Q: What surface of the target does this binder cover?

A: An acidic patch of strands, loops and helical turns on a DUF2750 domain-containing protein from Wohlfahrtiimonas, with a few hydrophobic side chains among the aspartates and glutamates.

Q: The target sequence is MDQLQILQPFSDWVSDVLVDIPDETVAYVFNIYEENDAYLVDITGTSTFDASCEDWTDDINWDSGNEMFIIPKENFEGDWEEIHDAIAEALEALMDAEGELADALCDSDAVAVGFIDGELEIIWQEE

The starting minibinder, 69 residues long, is PSRLERLRESLARLENFFEYVEAQIQAQIDAIDASTDPAERARLEQLLAMYERRRGYHTARILRRIAAQ

Structure prediction before any mutation:
Amino acid sequence: MDQLQILQPFSDWVSDVLVDIPDETVAYVFNIYEENDAYLVDITGTSTFDASCEDWTDDINWDSGNEMFIIPKENFEGDWEEIHDAIAEALEALMDAEGELADALCDSDAVAVGFIDGELEIIWQEE
Amino acid sequence: PSRLERLRESLARLENFFEYVEAQIQAQIDAIDASTDPAERARLEQLLAMYERRRGYHTARILRRIAAQ
């Protein structure tokens, strides 16, 4: 599965899980986890945001629940950097689209992506 | 508050969040008679393990940030 093939199933998954968001949630992190045979993605919502550091990612008040987005390694050509880029590109495309999902994500202070034990990339931030 | 104080408060809130979710899952597990629905019990136990792993990643990250202070 390459970056172009990820967009629609990723968008469908986000639409399914981005529900019941507390009013206090101001930012989102798409967390990527590496397992032996797959990459997994979940979403956490945070009650704070501060562009000057990554500490805000710890102020979790919501998460995407039971259903993770799963990318089997056998279905993906590339390493961890390419998975990060693929998810970031899919998320950027999703947020550039018109619709309730894009509106919900853009009605935040920030949206970020990164491996849980790696570097965070803010892919969208309110001016 | 200082960064260290903010990190300690974040750790406490994060632990409360995951403990609440994990308690809800554990209550569902406790309500299931394993002799009548072993597949659902196994599913919930896998879900609980997944949440415990998520919490572990997040707490480890905060603890590293605290240790760097």

How do they meet?

A: Binder helix 1 runs past target Asp55 and the stretch from Asp59 to Asp63. Helix 2 covers target Tyr33 and Ile116 and pairs arginines with the surrounding carboxylates. All structures and binding outcomes here are predictions from a modelled interface, not measurements. Each mutant is compared with the parent, the best design so far.

Q: What does R3I/R43K do?

A: Predicted affinity decreases sharply. In the parent, binder Arg3 on helix 1 forms a salt bridge with target Asp55, while Arg43 on helix 2 only grazes target Asp55's distant neighbour Asn66. The mutant cannot be placed reliably. Isoleucine's lack of charge is a plausible cause, but the mutations are not separated.

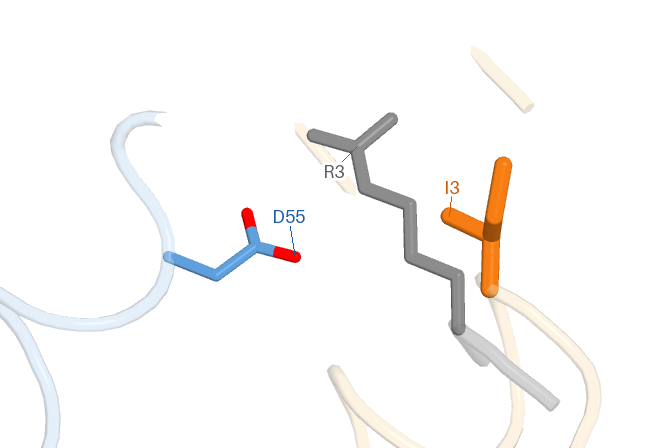
R3I beside target Asp55, with the old side chain gray, the new one orange and the target blue. In every panel, a dashed line is a polar contact in that particular model; the text goes by what most predictions agree on, which may be fewer bonds.

Q: And F17Y/R61K?

A: The modelled interaction gets stronger, and this becomes the parent. On helix 1, Tyr17 keeps phenylalanine's packing against target Ile60, Asn61 and Trp62 and adds hydrogen bonds to the Asp63 backbone and side chain. On helix 2, Lys61 retains arginine's salt bridge to target Asp58 and hydrogen bond to the Thr57 side chain, but not the bond to its backbone. The new hydroxyl may be what helps, though this pair alone cannot show that.

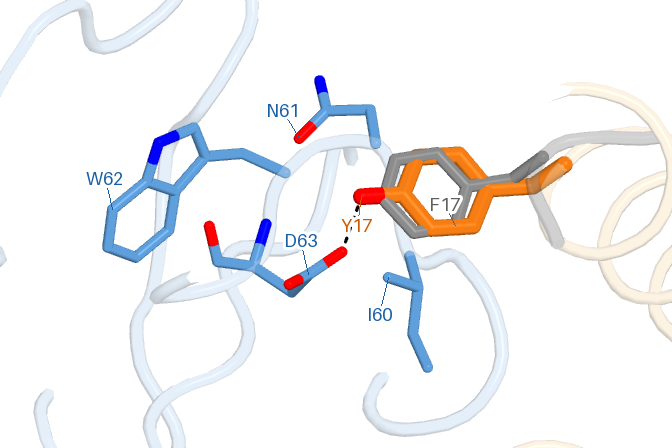
F17Y with target Ile60, Asn61, Trp62 and Asp63.

Q: What about R54W, on helix 2?

A: It is strongly disfavored by the calculation. Binder Arg54 forms salt bridges with target Asp42 and Asp63 and a hydrogen bond to the Gly65 backbone. Tryptophan instead lies against target Tyr33, Gly65, Asn66 and Met68, while binder Met50 loses its contact with Met68. The bulky ring apparently fits too poorly to repay those losses.

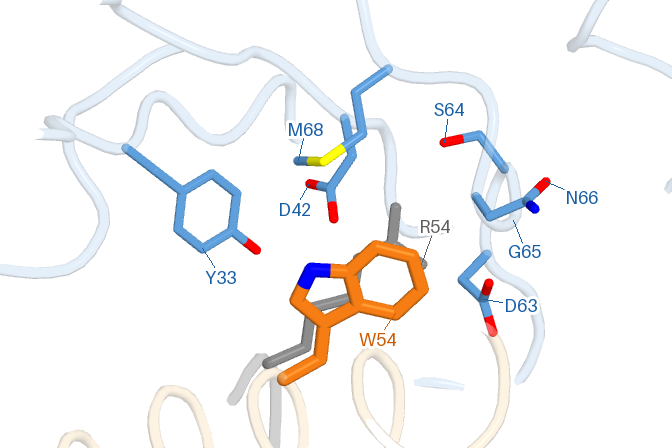
R54W among target Tyr33, Asp42, Asp63, Gly65, Asn66 and Met68.

Q: How does R13Y/K61R fare?

A: The modelled interaction gets much weaker, with no dependable bound arrangement. Tyrosine cannot reproduce the salt bridge from Arg13, on helix 1, to target Asp59. K61R restores a residue that reaches target Thr57 and Asp58 in the starting design, so R13Y is the likelier cause.

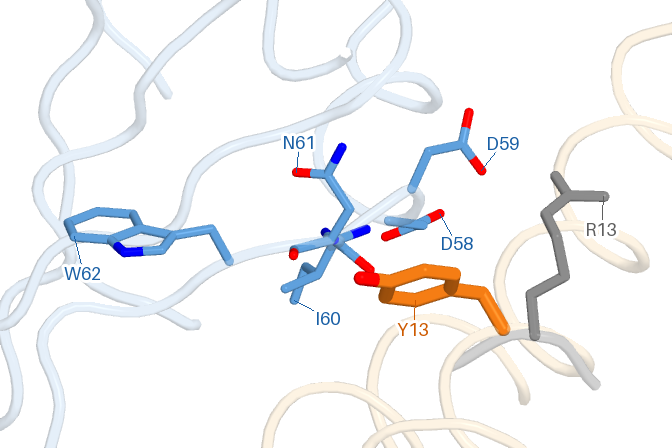
R13Y overlaid on the parent's pose, near target Asp58 through Trp62.

Q: And R13W alone?

A: Predicted affinity falls steeply, and the binder's placement is again uncertain. This time the loss belongs to position 13. It suggests that target Asp59, in a loop, is better served by a flexible, positive partner than by an aromatic ring.

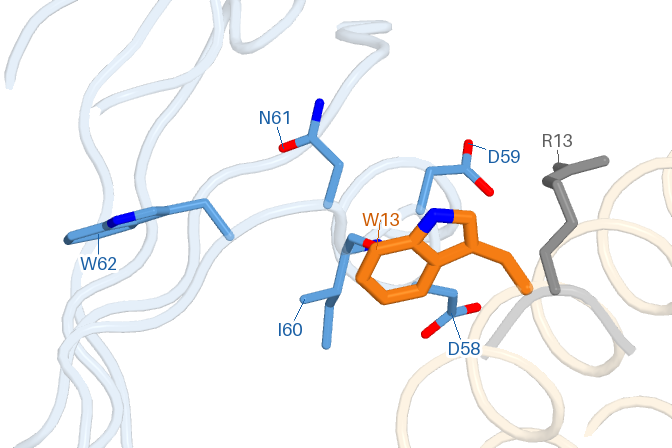
R13W superimposed on the parent's pose, beside target Asp58 through Trp62.

Q: What happens with L7F/H58Y?

A: Predicted affinity decreases. On helix 1, Leu7 rests against target Asp55, whereas phenylalanine finds no lasting contact. On helix 2, Tyr58 keeps histidine's packing on target Ile60 and Ile116 and also reaches Thr44, and binder Ser10 gains contact with target Asp58. Added contacts do not guarantee a better fit, and either larger ring could be responsible.

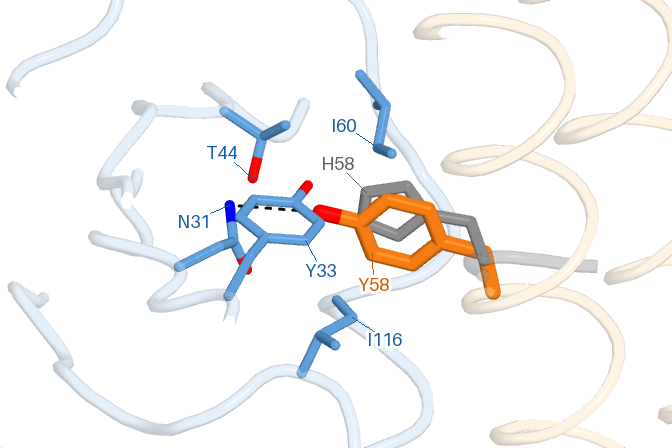
H58Y with target Asn31, Tyr33, Thr44, Ile60 and Ile116.

Q: What does R54F give?

A: A much weaker modelled interaction. Phenylalanine trades arginine's salt bridges to target Asp42 and Asp63 for packing on Met68. Binder Leu14 gains contact with target Ile60, but Leu7 leaves target Asp55. As with tryptophan, a rigid aromatic group seems a poor exchange here.

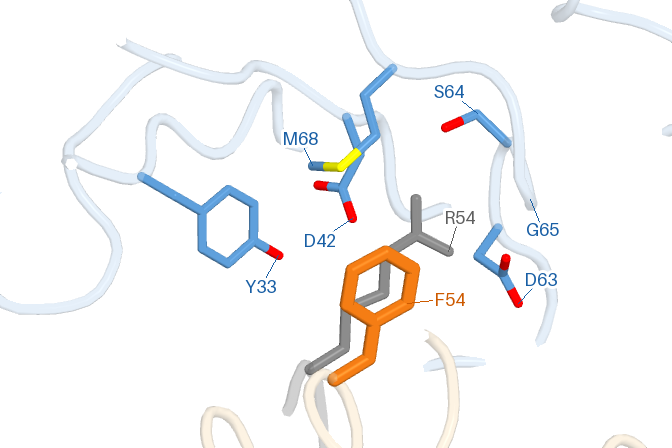
R54F near target Tyr33, Asp42, Asp63 and Met68.

Q: How about H58Q/I62M, both on helix 2?

A: The calculation heavily disfavors the pair. Gln58 still touches target Ile60 but loses histidine's contact with Ile116, while Met62 sits against target Asp58 as isoleucine does. A ring spanning the target isoleucines may matter, although a cost from the more flexible methionine cannot be excluded.

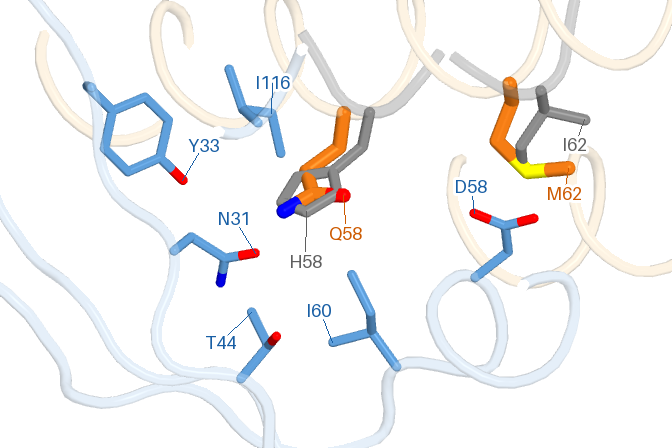
H58Q/I62M with target Tyr33, Asp58, Ile60 and Ile116.

Q: And Y57V, on the same helix?

A: Predicted affinity drops greatly. Binder Tyr57 lies against target Tyr33 and Ile116 in the parent, and with valine no trustworthy complex emerges. The short, branched side chain probably cannot cover that hydrophobic surface, and it is also less suited to a helix.

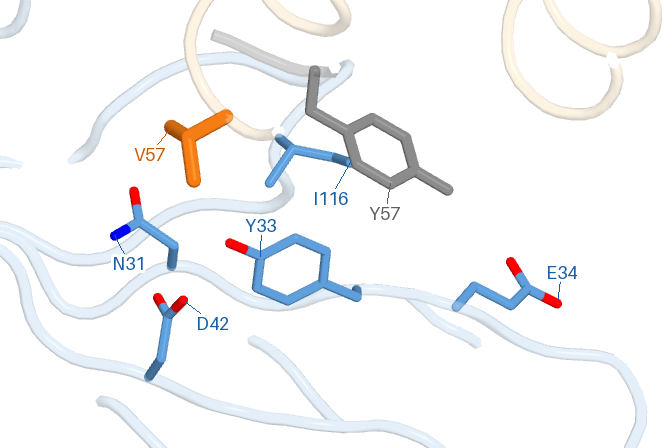
Y57V near target Asn31, Tyr33, Glu34, Asp42 and Ile116.

Q: What comes of Y17M/R54A?

A: The modelled interaction weakens severely, leaving the binding mode unresolved. Methionine lacks the ring and hydroxyl that binder Tyr17 uses along target Ile60 to Asp63, and alanine cannot make arginine's salt bridges to Asp42 and Asp63. Both mutations remove partners of Asp63, so the blame cannot be apportioned.

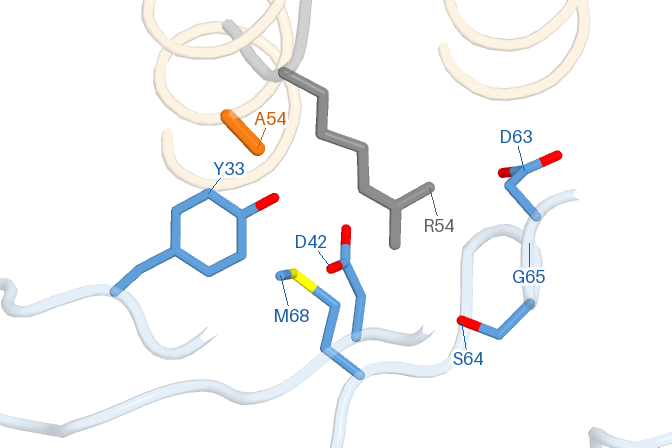
R54A with target Tyr33, Asp42, Asp63 and Met68.

Q: And Y51L/R54A?

A: This too is strongly disfavored by the calculation, and its contacts cannot be read with confidence. In the parent, Tyr51 on helix 2 both touches and hydrogen-bonds to target Asp63. Leucine cannot supply that bond, and alanine again removes the salt bridges. Without R54A alone, its share stays unknown.

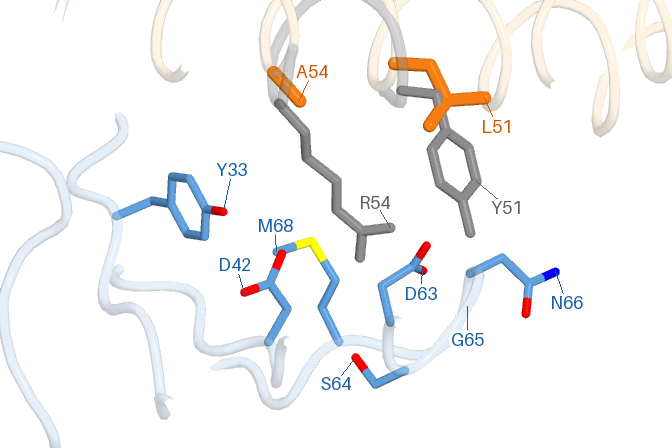
Y51L/R54A laid onto the parent's pose, near target Asp42, Asp63, Gly65 and Asn66.

Q: What about R53Q/K61R?

A: Predicted affinity is essentially unchanged, so the parent stays. On helix 2, Arg53's salt bridge to target Glu35 dwindles to a glancing touch from glutamine. Arg61 keeps lysine's salt bridge to target Asp58 but loses the hydrogen bond to Thr57. Unless the effects cancel, neither lost contact contributes much.

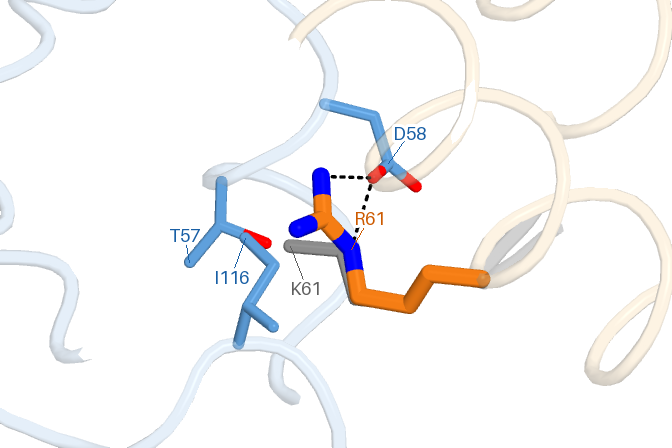
K61R beside target Thr57, Asp58 and Ile116.

Q: How does R3Y/F18I, on helix 1, turn out?

A: There is a large decrease in predicted affinity. Binder Arg3's salt bridge to target Asp55 disappears, as does Phe18's faint touch on target Ile60, and neither replacement makes a stable contact. Binder Arg13 gains packing on target Asp59, but Leu7, Ser10 and Tyr17 lose contacts with target Asp55, Asp59 and Asn61, respectively. The pair may shift how the helix sits.

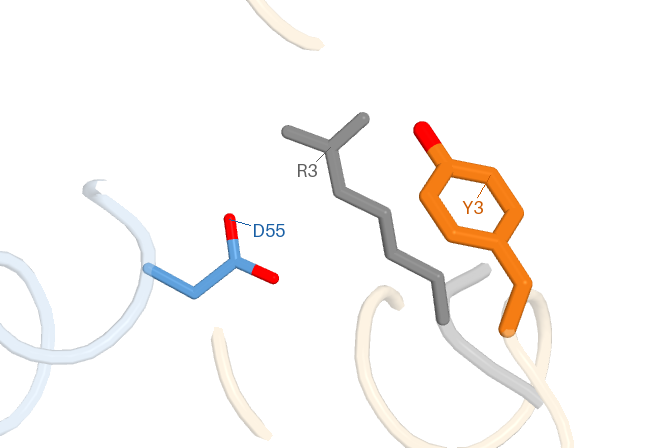
R3Y next to target Asp55.

Q: What does R54L do?

A: Predicted affinity increases, making this the parent. Leucine gives up arginine's bonds to target Asp42, Asp63 and Gly65 and settles against Tyr33, so those salt bridges are dispensable. Binder Leu14 also gains contact with target Ile60, but it does so with tryptophan and phenylalanine at 54 as well. The difference plausibly lies in shape: a medium, helix-friendly aliphatic side chain fits where aromatic rings do not.

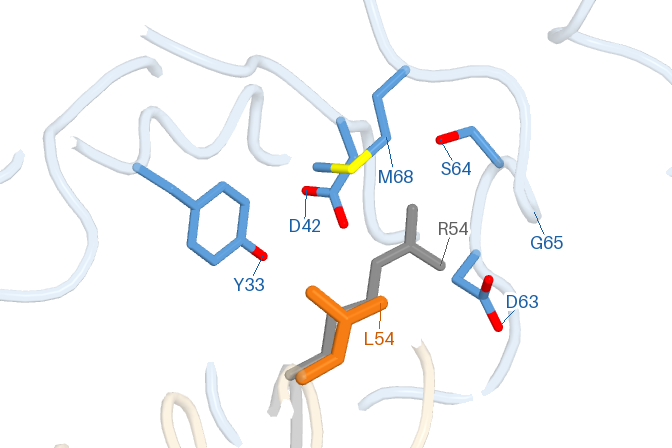
R54L among target Tyr33, Asp42, Asp63, Gly65 and Met68.

Q: And A12T/L14V, on helix 1?

A: The pair is favored by the calculation and carried forward. Binder position 12 makes no persistent target contact before or after, while position 14 switches from target Ile60 to Asp58. Binder Ser10, Tyr17 and Phe18 gain packing on target Asp58, Asp63 and Ile60, respectively. The smaller valine may let the helix settle closer, though threonine could contribute indirectly.

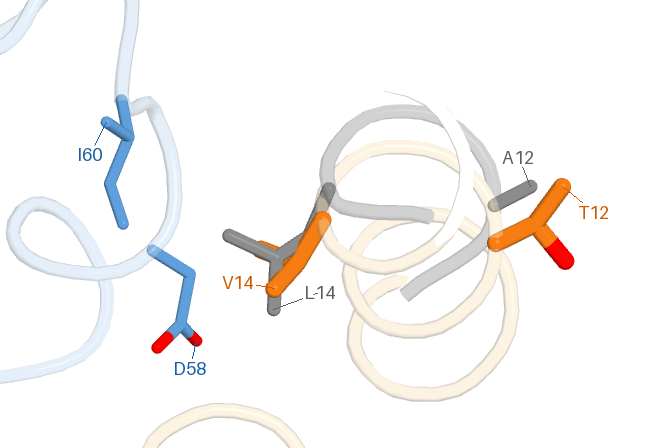
A12T/L14V with target Asp58 and Ile60.

Q: What happens with Y17F?

A: The modelled interaction gets weaker, so tyrosine stays. Phenylalanine preserves the packing along target Ile60 to Asp63 but loses the hydrogen bonds to Asp63. Elsewhere, binder Tyr51 gains contact with target Gly65 and Lys61 a salt bridge to target Asp58, while Met50 leaves target Asn66. This reversal isolates the hydroxyl and supports a role for its hydrogen bonds.

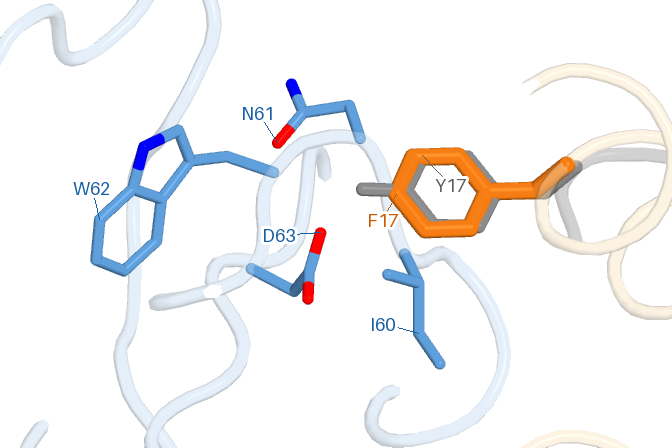
Y17F beside target Ile60, Asn61, Trp62 and Asp63.

Q: And H58Q/R64K, on helix 2?

A: Predicted affinity decreases sharply, and the mutant has no credible docked position. In this parent, binder His58 hydrogen-bonds to target Tyr33 and contacts Ile60 and Ile116. Binder Arg64 bonds to the target's Ile116 backbone and leans on Asp117. Both mutants containing H58Q fare badly, which casts suspicion on glutamine without isolating it.

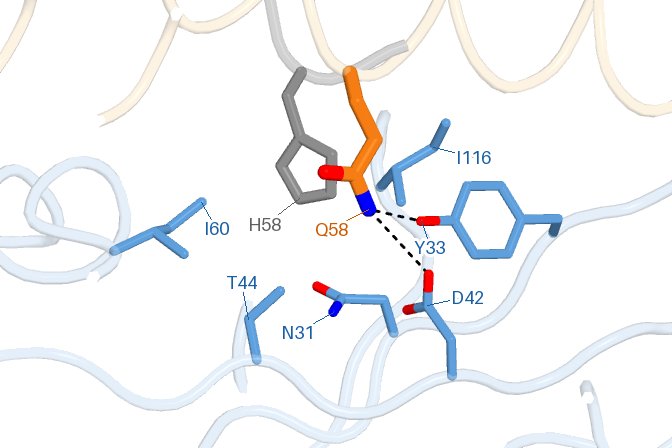
H58Q among target Asn31, Tyr33, Asp42, Thr44, Ile60 and Ile116.

Q: Which design is best overall?

A: The one carrying A12T/L14V/F17Y/R54L/R61K. Its predicted affinity is far above that of the start, and its interface is modelled with confidence.

Its sequence is PSRLERLRESLTRVENYFEYVEAQIQAQIDAIDASTDPAERARLEQLLAMYERLRGYHTAKILRRIAAQ

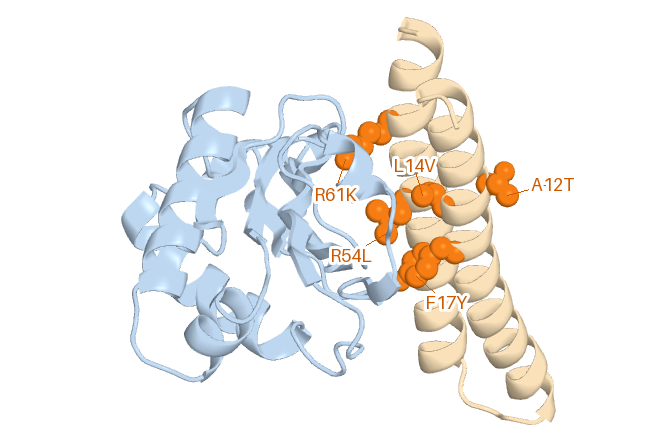
The final complex, with the target pale blue, the binder pale orange and side chains that differ from the start as orange spheres.

Q: So what does this target want from a binder?

A: The predictions favor a closely fitted core bordered by positive charge. On binder helix 1, that means tyrosine at 17, packing along target Ile60 to Trp62 and hydrogen-bonding to Asp63, and arginine at 13, and probably 3, facing target Asp59 and Asp55. Valine at 14 is favored together with threonine at 12.

On helix 2, they favor leucine at 54 against target Tyr33, tyrosine at 57 across Tyr33 and Ile116, and probably histidine at 58 against Ile60 and Ile116. Binder Tyr51, Lys61, Arg64 and Arg65 supply polar contacts whose individual worth is unresolved, while the charge at 53 looks negotiable.

The calculations argue against aromatic rings at binder positions 13 and 54, shrinking Tyr57 to valine and removing Tyr17's hydroxyl. Even on this acidic surface, a well-shaped hydrophobic side chain can be predicted to outperform a salt bridge.